Client: The target is a YuzB family protein from Aquibacillus: MGILSKLLGKNGPKKIECCETNLMMFYSDEDLDNFEDFADEHGLEIKEMECLDNCEECPLSPYAVFDKQKIFADSPEEVLTKIKDIITKEQTT

The starting antibody Fv, numbered sequentially along each chain, is: VH: QVQLQQSGAELARPGASVKLSCKATGYTFTGYEMQWVKQRPGQGMEWIGAINPATGSARYTQKFKGKATLTADKSSSTAFMQLRSLASEDSAVYYCARILIRGDRVLFDYWGQGTTLTVSS VL: QAVVTQESALTTSPGETVTLTCRSSTGAITARHFANWVQEKPDHLFTGLIGGTSYRAPGVPARFSGSLIGDKAALTITGAQTEDEAIYFCALYYRANTVFGGGTKLTVL

Predicted structure:
């Protein structure tokens, strides 16, 4: 079973979902370029969402949702590193 | 009853360092971002940077990278800004301010009273 | 790089409606700039009034409202009062950064 098969899933390509406010507050233009490059390399879709409703989950840190997991880090670069780890772990499971 | 209490006025010589404090009361310190702003007469307001008090992670505008270091102490609910290599242009009033982030509601809601820093030879 | 421009000074009278504006050198101000308005009264007394373009902070009088008008952000005071005499700063968010305007001195005569 190949990694592309798992990433594309039953519902199309896997997505990196980002909150618009979180992107504006914590991501530089360079961070977004890196996210776009990463998504292109791995056949992922970046989806920007309007503010997620529950304010209790408006984090003060960069974050994204990937594979139904909320991923928080101290920097956007670390968010990508954690997504890479998830992709790698799925290849070995 | 939110209050941001900043440390007292500072007088420093060129080349020195100073550490300013901002003690938060009346709310959960780790639940809100803290930002720092510089105000000089006739120069307006300059954004310095922000810190997540829960993680200690900070970000800075380019002008203040290498000049300012933001830290936070959760046990005392106090944010700090250290300014290094002081020069006359660092003479200003410095403010801490709390940021509310709830969806698209992003606002400065509470401000400290300011700390005056004077750098003189 | 971004420059945020405000009127240097405006004069109004009690009971009148006055609008302060905020303009960005980078183009039109949108909801994604989360326009903020902050009031400075004498002795460095700062109060947050508006954020996210139009969200009024708790305890701020209803006569203060925020909006987007054309390419600008606006703070409107409907029925100005003498206590509204102050300096008003606009602040705009740009990707991981915040920029303040030079402030507008509002005089209420």
């Amino acid at each position: 079973m190949g990694i592309l098969s798992k990433l594309l899933g039953k519902n199309g390509p896997k997505k990196i979902e980002c909150c618009e406010t979180n992107l504006m507050m914590f991501y530089s233009d360079e961070d977004l370029d890196n996210f776009e490059d990463f998504a292109d390399e791995h056949g992922l879709e970046i989806k920007e969402m309007e503010c997620l409703d529950n304010c209790e989950e408006c984090p003060l840190s960069p974050y994204a949702v990937f594979d139904k997991q909320k991923i928080f880090a101290d920097s956007p670069e670390e968010v990508l590193t954690k997504i890479k780890d998830i992709i790698t772990k799925e290849q070995t499971t | 009853q939110v209050q941001l209490q900043q440390s007292g006025a500072e007088l420093a010589r060129p080349g020195a360092s100073v550490k300013l404090s901002c003690k938060a009361t009346g709310y959960t310190f780790t639940g809100y971002e803290m930002q720092w702003v510089k105000q000089r007469p006739g120069q307006g307001m300059e954004w310095i940077g922000a810190i997540n008090p829960a993680t200690g992670s900070a970000r800075y505008t380019q002008k203040f990278k290498g000049k300012a270091t933001l830290t936070a102490d959760k046990s005392s609910s106090t944010a700090f800004m250290q300014l290094r290599s002081l020069a006359s242009e660092d003479s200003a009033v410095y403010y801490c301010a709390r940021i509310l982030i709830r969806g698209d509601r992003v606002l400065f809601d509470y401000w400290g009273q300011g700390t005056t820093l004077t750098v003189s030879s | 790089q971004a420059v945020v421009t405000q009127e240097s000074a405006l004069t109004t009278s009690p009971g009148e409606t006055v609008t302060l504006t905020c303009r960005s050198s980078t183009g039109a101000i949108t909801a994604r700039h989360f326009a903020n308005w902050v009031q400075e009264k004498p002795d460095h007394l700062f109060t947050g009034l508006i954020g996210g373009t139009s969200y009024r902070a708790p305890g701020v009088p209803a006569r203060f409202s925020g909006s987007l008008i054309g390419d600008k952000a606006a703070l409107t005071i409907t029925g100005a009062q003498t206590e509204d005499e102050a300096i008003y700063f606009c602040a705009l968010y740009y990707r991981a950064n915040t920029v303040f305007g030079g402030g507008t001195k509002l005089t209420v005569l």

Consultant: Every structure and outcome here is a model's prediction, untested by experiment.

Client: Does VH D104P + VL Y93V improve binding to the target?

Consultant: Yes, a predicted improvement, so this becomes the working design. VH P104 grazes target T21, as the aspartate does, while VL V93 touches target M25 less than the tyrosine. The benefit may be indirect: VL Y94 and R95 gain contacts with target M24, although VH R59 loses a hydrogen bond.

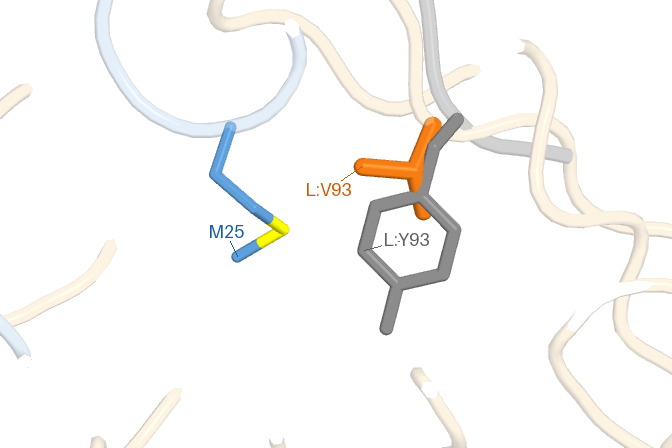
VL Y93V beside target M25, with the old side chain gray, the new one orange and target residues blue. Throughout, dashed lines are the polar contacts of just the one model drawn; the text counts only contacts that most of the models share.

Client: What's the verdict on VH I101F + VL R95L?

Consultant: Unfavorable: weaker predicted binding. Leucine cannot keep VL R95's salt bridge to target D29, and VH F101 trades target C58 for T21 and F26. The pose shifts, breaking VH N52's hydrogen bonds to target L60 and S61.

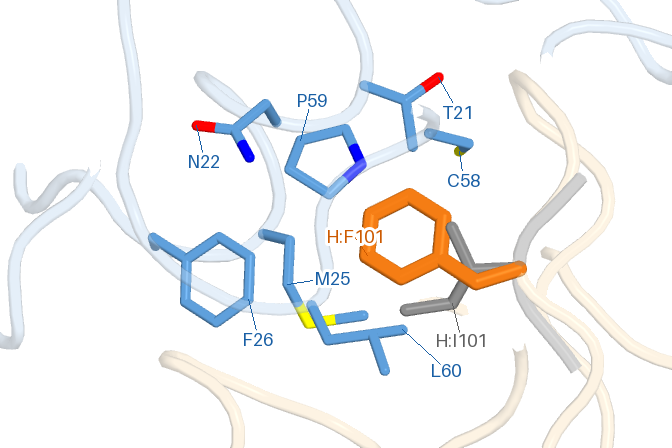
VH I101F among target T21, M25, F26 and C58.

Client: If the working design acquires VH S57N + VH R59Y + VH P104Q + VL F34Y, which way does binding move?

Consultant: Downward, most likely. Yet VH Q104 gains a hydrogen bond to target E20, VL Y34 adds hydrogen bonds to target T21, and VH N57 and Y59 keep their partners. The contacts don't explain the decline.

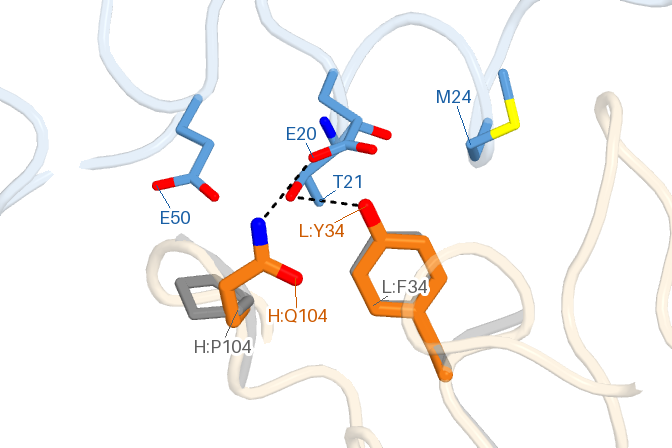
VL F34Y and VH P104Q near target E20, T21 and M24.

Client: Does binding survive VH I99F + VL F34G intact?

Consultant: Yes, it is predicted to improve, and both edits stay. VH F99 rests against target M25, which isoleucine only brushes; an aromatic ring suits methionine's flexible, nonpolar side chain. VL G34 gives up packing on target T21 and M24, perhaps making room, as VL V93 now reaches M24 and VH R59 regains its hydrogen bond to the M25 backbone.

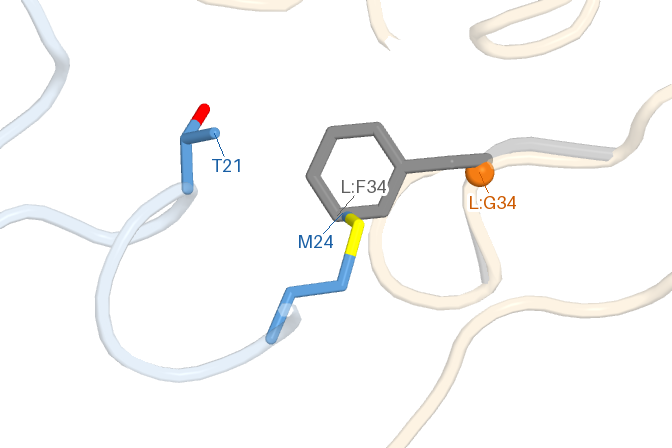
VL F34G beside target T21 and M24.

Client: Does VH G31R + VH P53M + VH P104Y + VL V93Y hurt or help?

Consultant: It hurts badly in the prediction, leaving no reliable binding arrangement. Beforehand, VH G31 and P53 skim target L60, VH P104 skims target T21, and VL V93 sits against target M24 and M25. Every replacement is larger, so crowding is plausible, but no culprit is isolated.

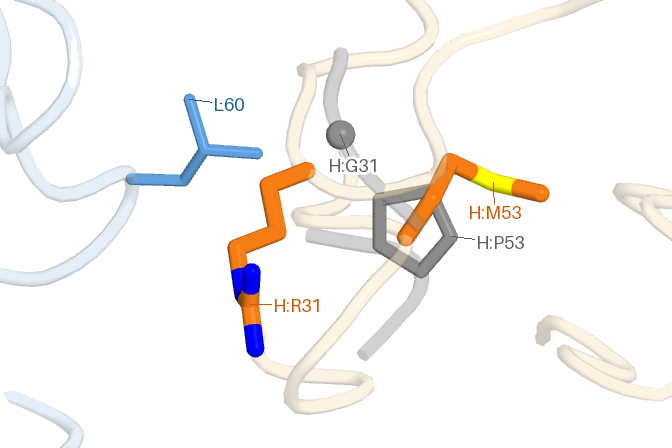
VH G31R and VH P53M near target L60, overlaid on the earlier pose.

Client: What happens with VH N52D + VL A96E?

Consultant: Binding probably deteriorates sharply; the antibody cannot be placed with confidence. Aspartate lacks the side-chain hydrogen donor that VH N52 can offer the target's L60 backbone. Glutamate brings charge where VL A96 nestles against target F26 and Y27. Either could be costly.

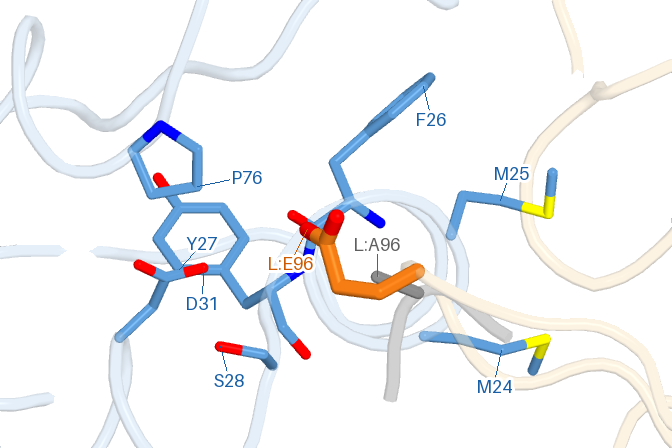
VL A96E near target M24, F26 and Y27, overlaid on the earlier pose.

Client: Is VH E33F + VH S57N + VH R59L + VL A96I an improvement?

Consultant: No, a large predicted regression, without a trustworthy pose. Leucine cannot reproduce VH R59's hydrogen bond to the target's M25 backbone. VH F33 and VL I96 both add bulk near target F26, possibly too much, and VH N57 alters the contact with target D74.

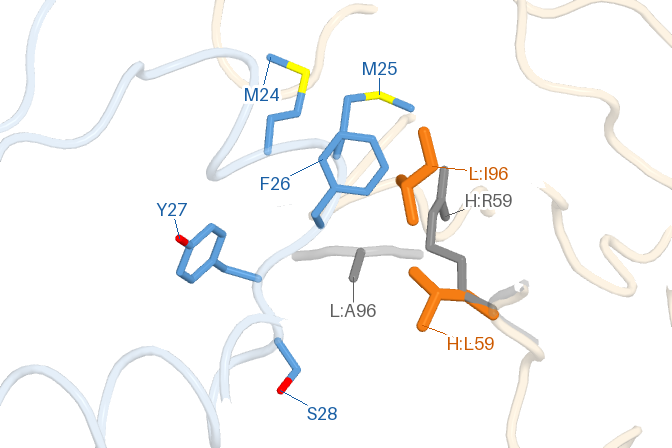
VL A96I and VH R59L near target M25, F26 and Y27, overlaid on the earlier pose.

Client: What's the verdict on VH S57A + VH R102Y + VL H33N + VL N97T?

Consultant: Favorable: stronger predicted binding, making this the working design. VH Y102 lies against target C55, which arginine only grazes, and the ring may cover that sulfur better. VH A57 still packs against target D74, without serine's hydrogen bond. The VL edits have little or no target contact, though VL Y55 gains a hydrogen bond to target D53. The credit cannot be divided.

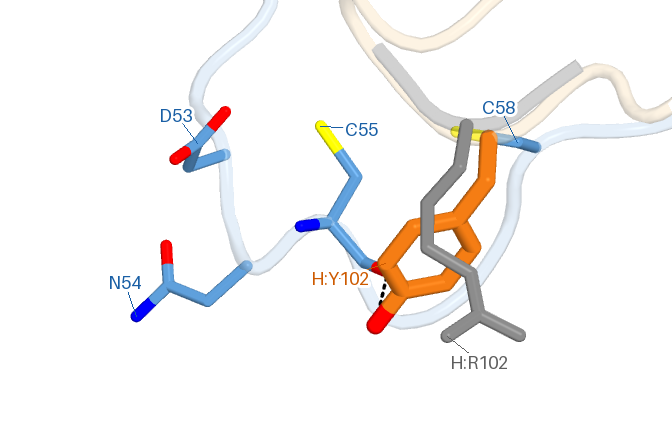
VH R102Y beside target D53, C55 and C58.

Client: Where would VL R95M + VL A96W send binding?

Consultant: Steeply downward, most likely, with no dependable complex modelled. Methionine keeps much of VL R95's length but cannot form its salt bridge with target D29. Tryptophan may also overfill the space VL A96 occupies beside target F26 and Y27.

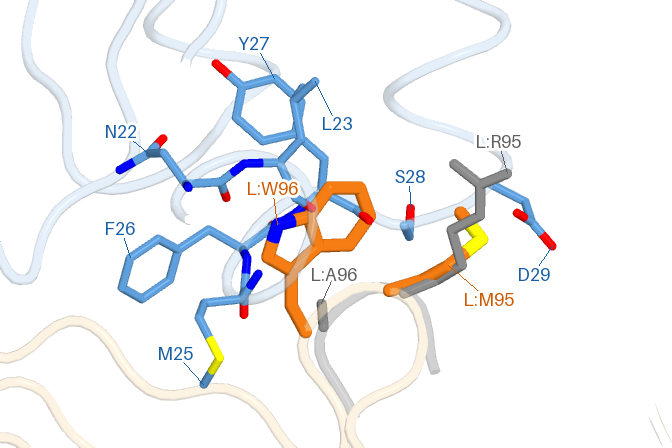
VL A96W and VL R95M near target F26, Y27 and D29, overlaid on the earlier pose.

Client: Does binding survive VH T55S + VH A57S + VH Y102R + VL G34F?

Consultant: No, it is predicted to weaken. VH S57 hydrogen-bonds to target D74 and VL F34 covers target T21, M24 and M25, while VH S55 stays peripheral. But VH R102 gives up target C55, VH F99 leaves target M25, and VH N52 loses target S61. The restored VL ring may displace more useful contacts.

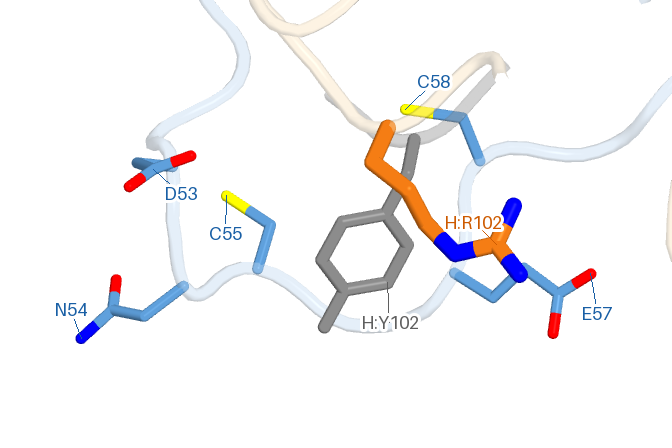
VH Y102R beside target C55, E57 and C58.

Client: Tell me whether VH G103E + VL A96G hurts or helps.

Consultant: It hurts, by prediction. VH E103 packs against target C19 and T21 but loses glycine's backbone hydrogen bond to T21. VL G96 keeps its backbone bond to target M24, yet without a methyl group it no longer packs against target F26 and Y27. Contacts with target D53 also fall away.

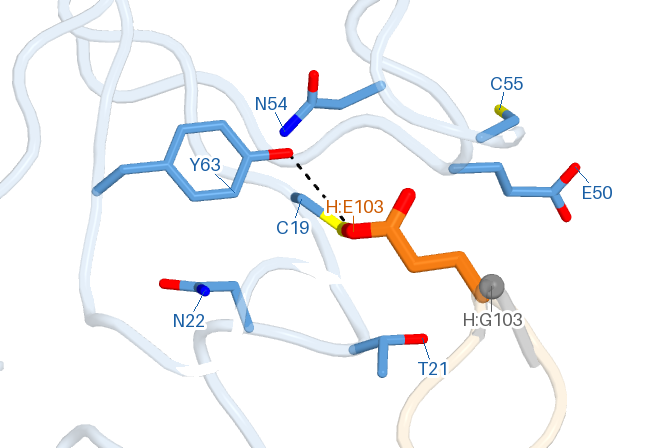
VH G103E beside target C19 and T21.

Client: What happens when the binder carries VH G31R + VH I101L?

Consultant: Binding probably deteriorates. VH R31 gains a salt bridge to target E57, and VH L101 keeps isoleucine's partners while adding target C58. However, VL R95 loses its bridge to target D29, which may matter more.

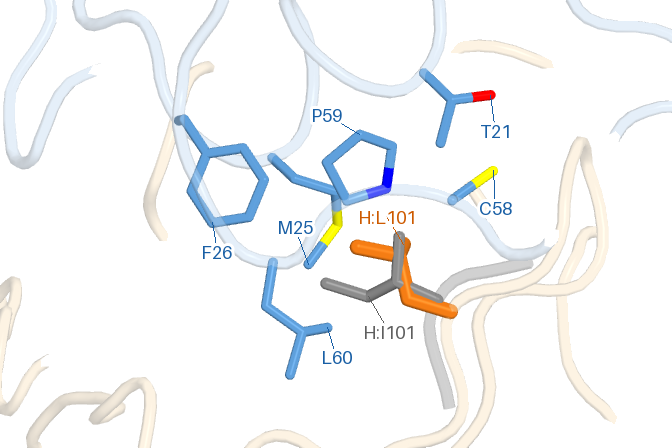
VH I101L among target M25, F26, C58 and L60.

Client: Does VH E33A + VL R32N improve binding?

Consultant: No, the predicted regression is large. VL R32 bridges to target E20 and E48, whereas neutral asparagine meets target M49 and E50 instead. VH A33 only brushes target M25, losing light contact with F26 and L60. The antibody repositions, and VH N52 lets go of target L60 and S61.

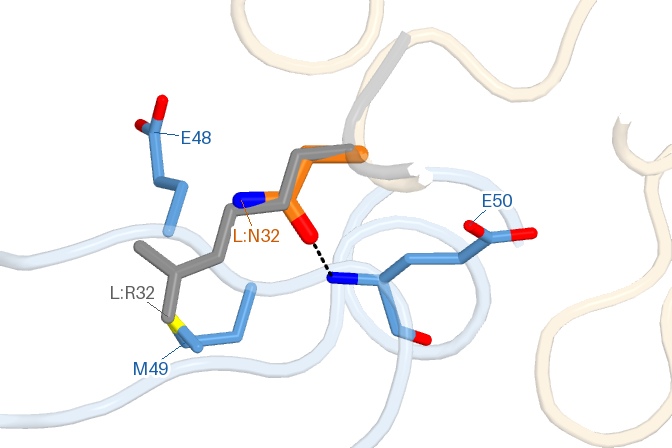
VL R32N near target E48, M49 and E50, with the old binder overlaid on the new pose.

Client: What's the verdict on VH Y102M + VL A96L?

Consultant: Unfavorable: much weaker predicted binding. VH M102 only skims target C55, where tyrosine packs. VL L96 still meets target F26 and Y27 and reaches S28, but loses the backbone hydrogen bond to target M24. Its bulk may push the backbones apart.

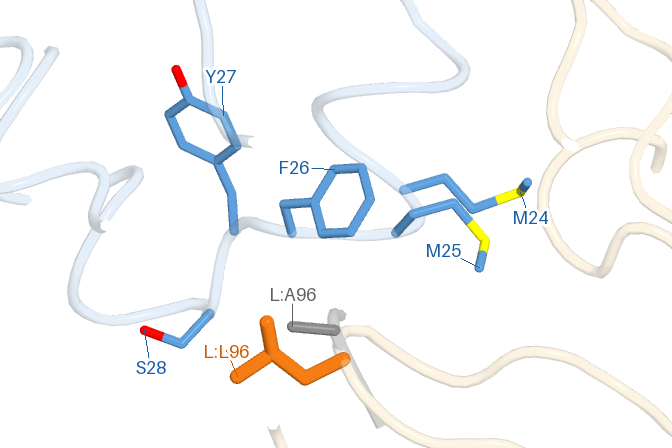
VL A96L beside target M24, F26, Y27 and S28.

Client: If the working design acquires VH F99T + VL R95Y, where does binding go?

Consultant: Far downward, most likely, and the pose becomes uncertain. Threonine is probably too short to replace VH F99 against target M25, and tyrosine lacks the charge that pairs VL R95 with target D29.

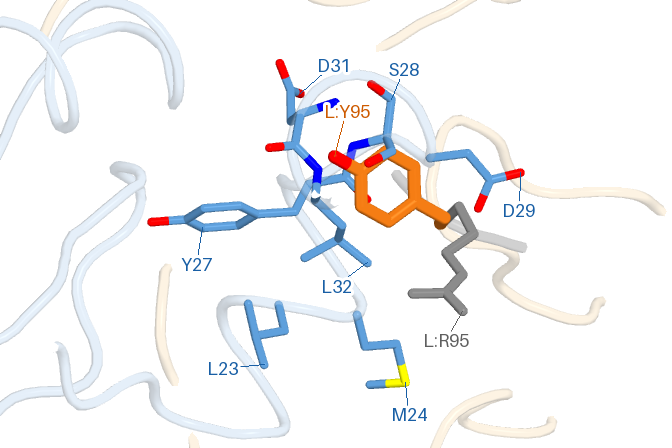
VL R95Y near target S28, D29 and L32, overlaid on the earlier pose.

Client: Does binding survive VH T30E + VH I101P + VH G103F + VH R105D?

Consultant: No, predicted binding weakens greatly. VH D105 loses arginine's salt bridge to target D53, where like charges would repel. VH F103 swaps the backbone bond to target T21 for packing on C58, and VH P101 loses target F26. VH E30 still just grazes target L60.

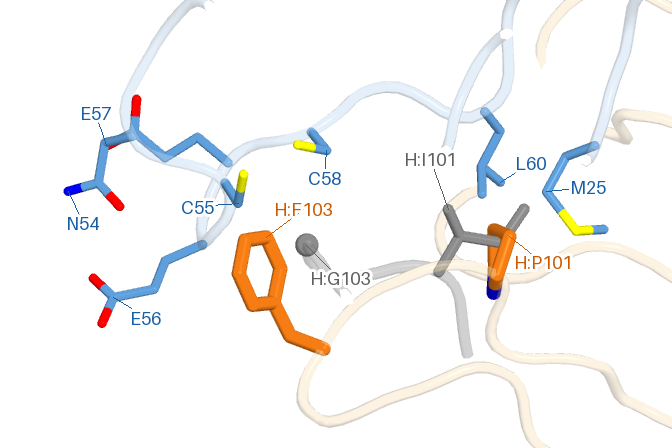
VH I101P and VH G103F near target M25, C58 and L60.

Client: Which candidate is best overall?

Consultant: The one combining VH S57A + VH I99F + VH R102Y + VH D104P + VL H33N + VL F34G + VL Y93V + VL N97T. Its interface is confidently modelled, and its predicted binding is far better than the start's.

Its sequence is: VH: QVQLQQSGAELARPGASVKLSCKATGYTFTGYEMQWVKQRPGQGMEWIGAINPATGAARYTQKFKGKATLTADKSSSTAFMQLRSLASEDSAVYYCARFLIYGPRVLFDYWGQGTTLTVSS VL: QAVVTQESALTTSPGETVTLTCRSSTGAITARNGANWVQEKPDHLFTGLIGGTSYRAPGVPARFSGSLIGDKAALTITGAQTEDEAIYFCALVYRATTVFGGGTKLTVL

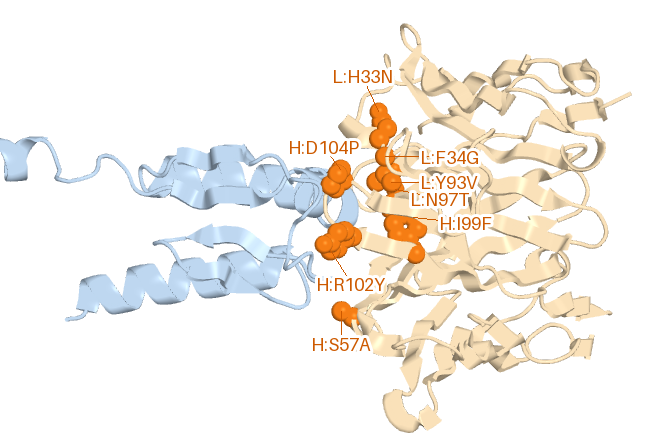
The final complex, with the target pale blue, the binder pale orange and changed side chains as orange spheres.

Client: What does this target want from a binder?

Consultant: The predictions favor nonpolar cover for target M24, M25 and F26, supplied by VH F99, I101 and V106 and VL V93, plus an aromatic VH Y102 against target C55. Around that, they favor arginines facing acids: VL R32 with target E20 and E48, VL R95 with target D29, and VH R105 with target D53. VH N52 and R59 supply hydrogen bonds to the target's backbone.

They also favor small residues at VL G34, VL A96 and VH G103, the latter two making backbone hydrogen bonds to target M24 and T21. They disfavor adding bulk at those positions, trimming VL A96 to glycine, or replacing the bridging arginines, and extra contacts alone promise no gain. Since every candidate combines edits, each preference remains an inference.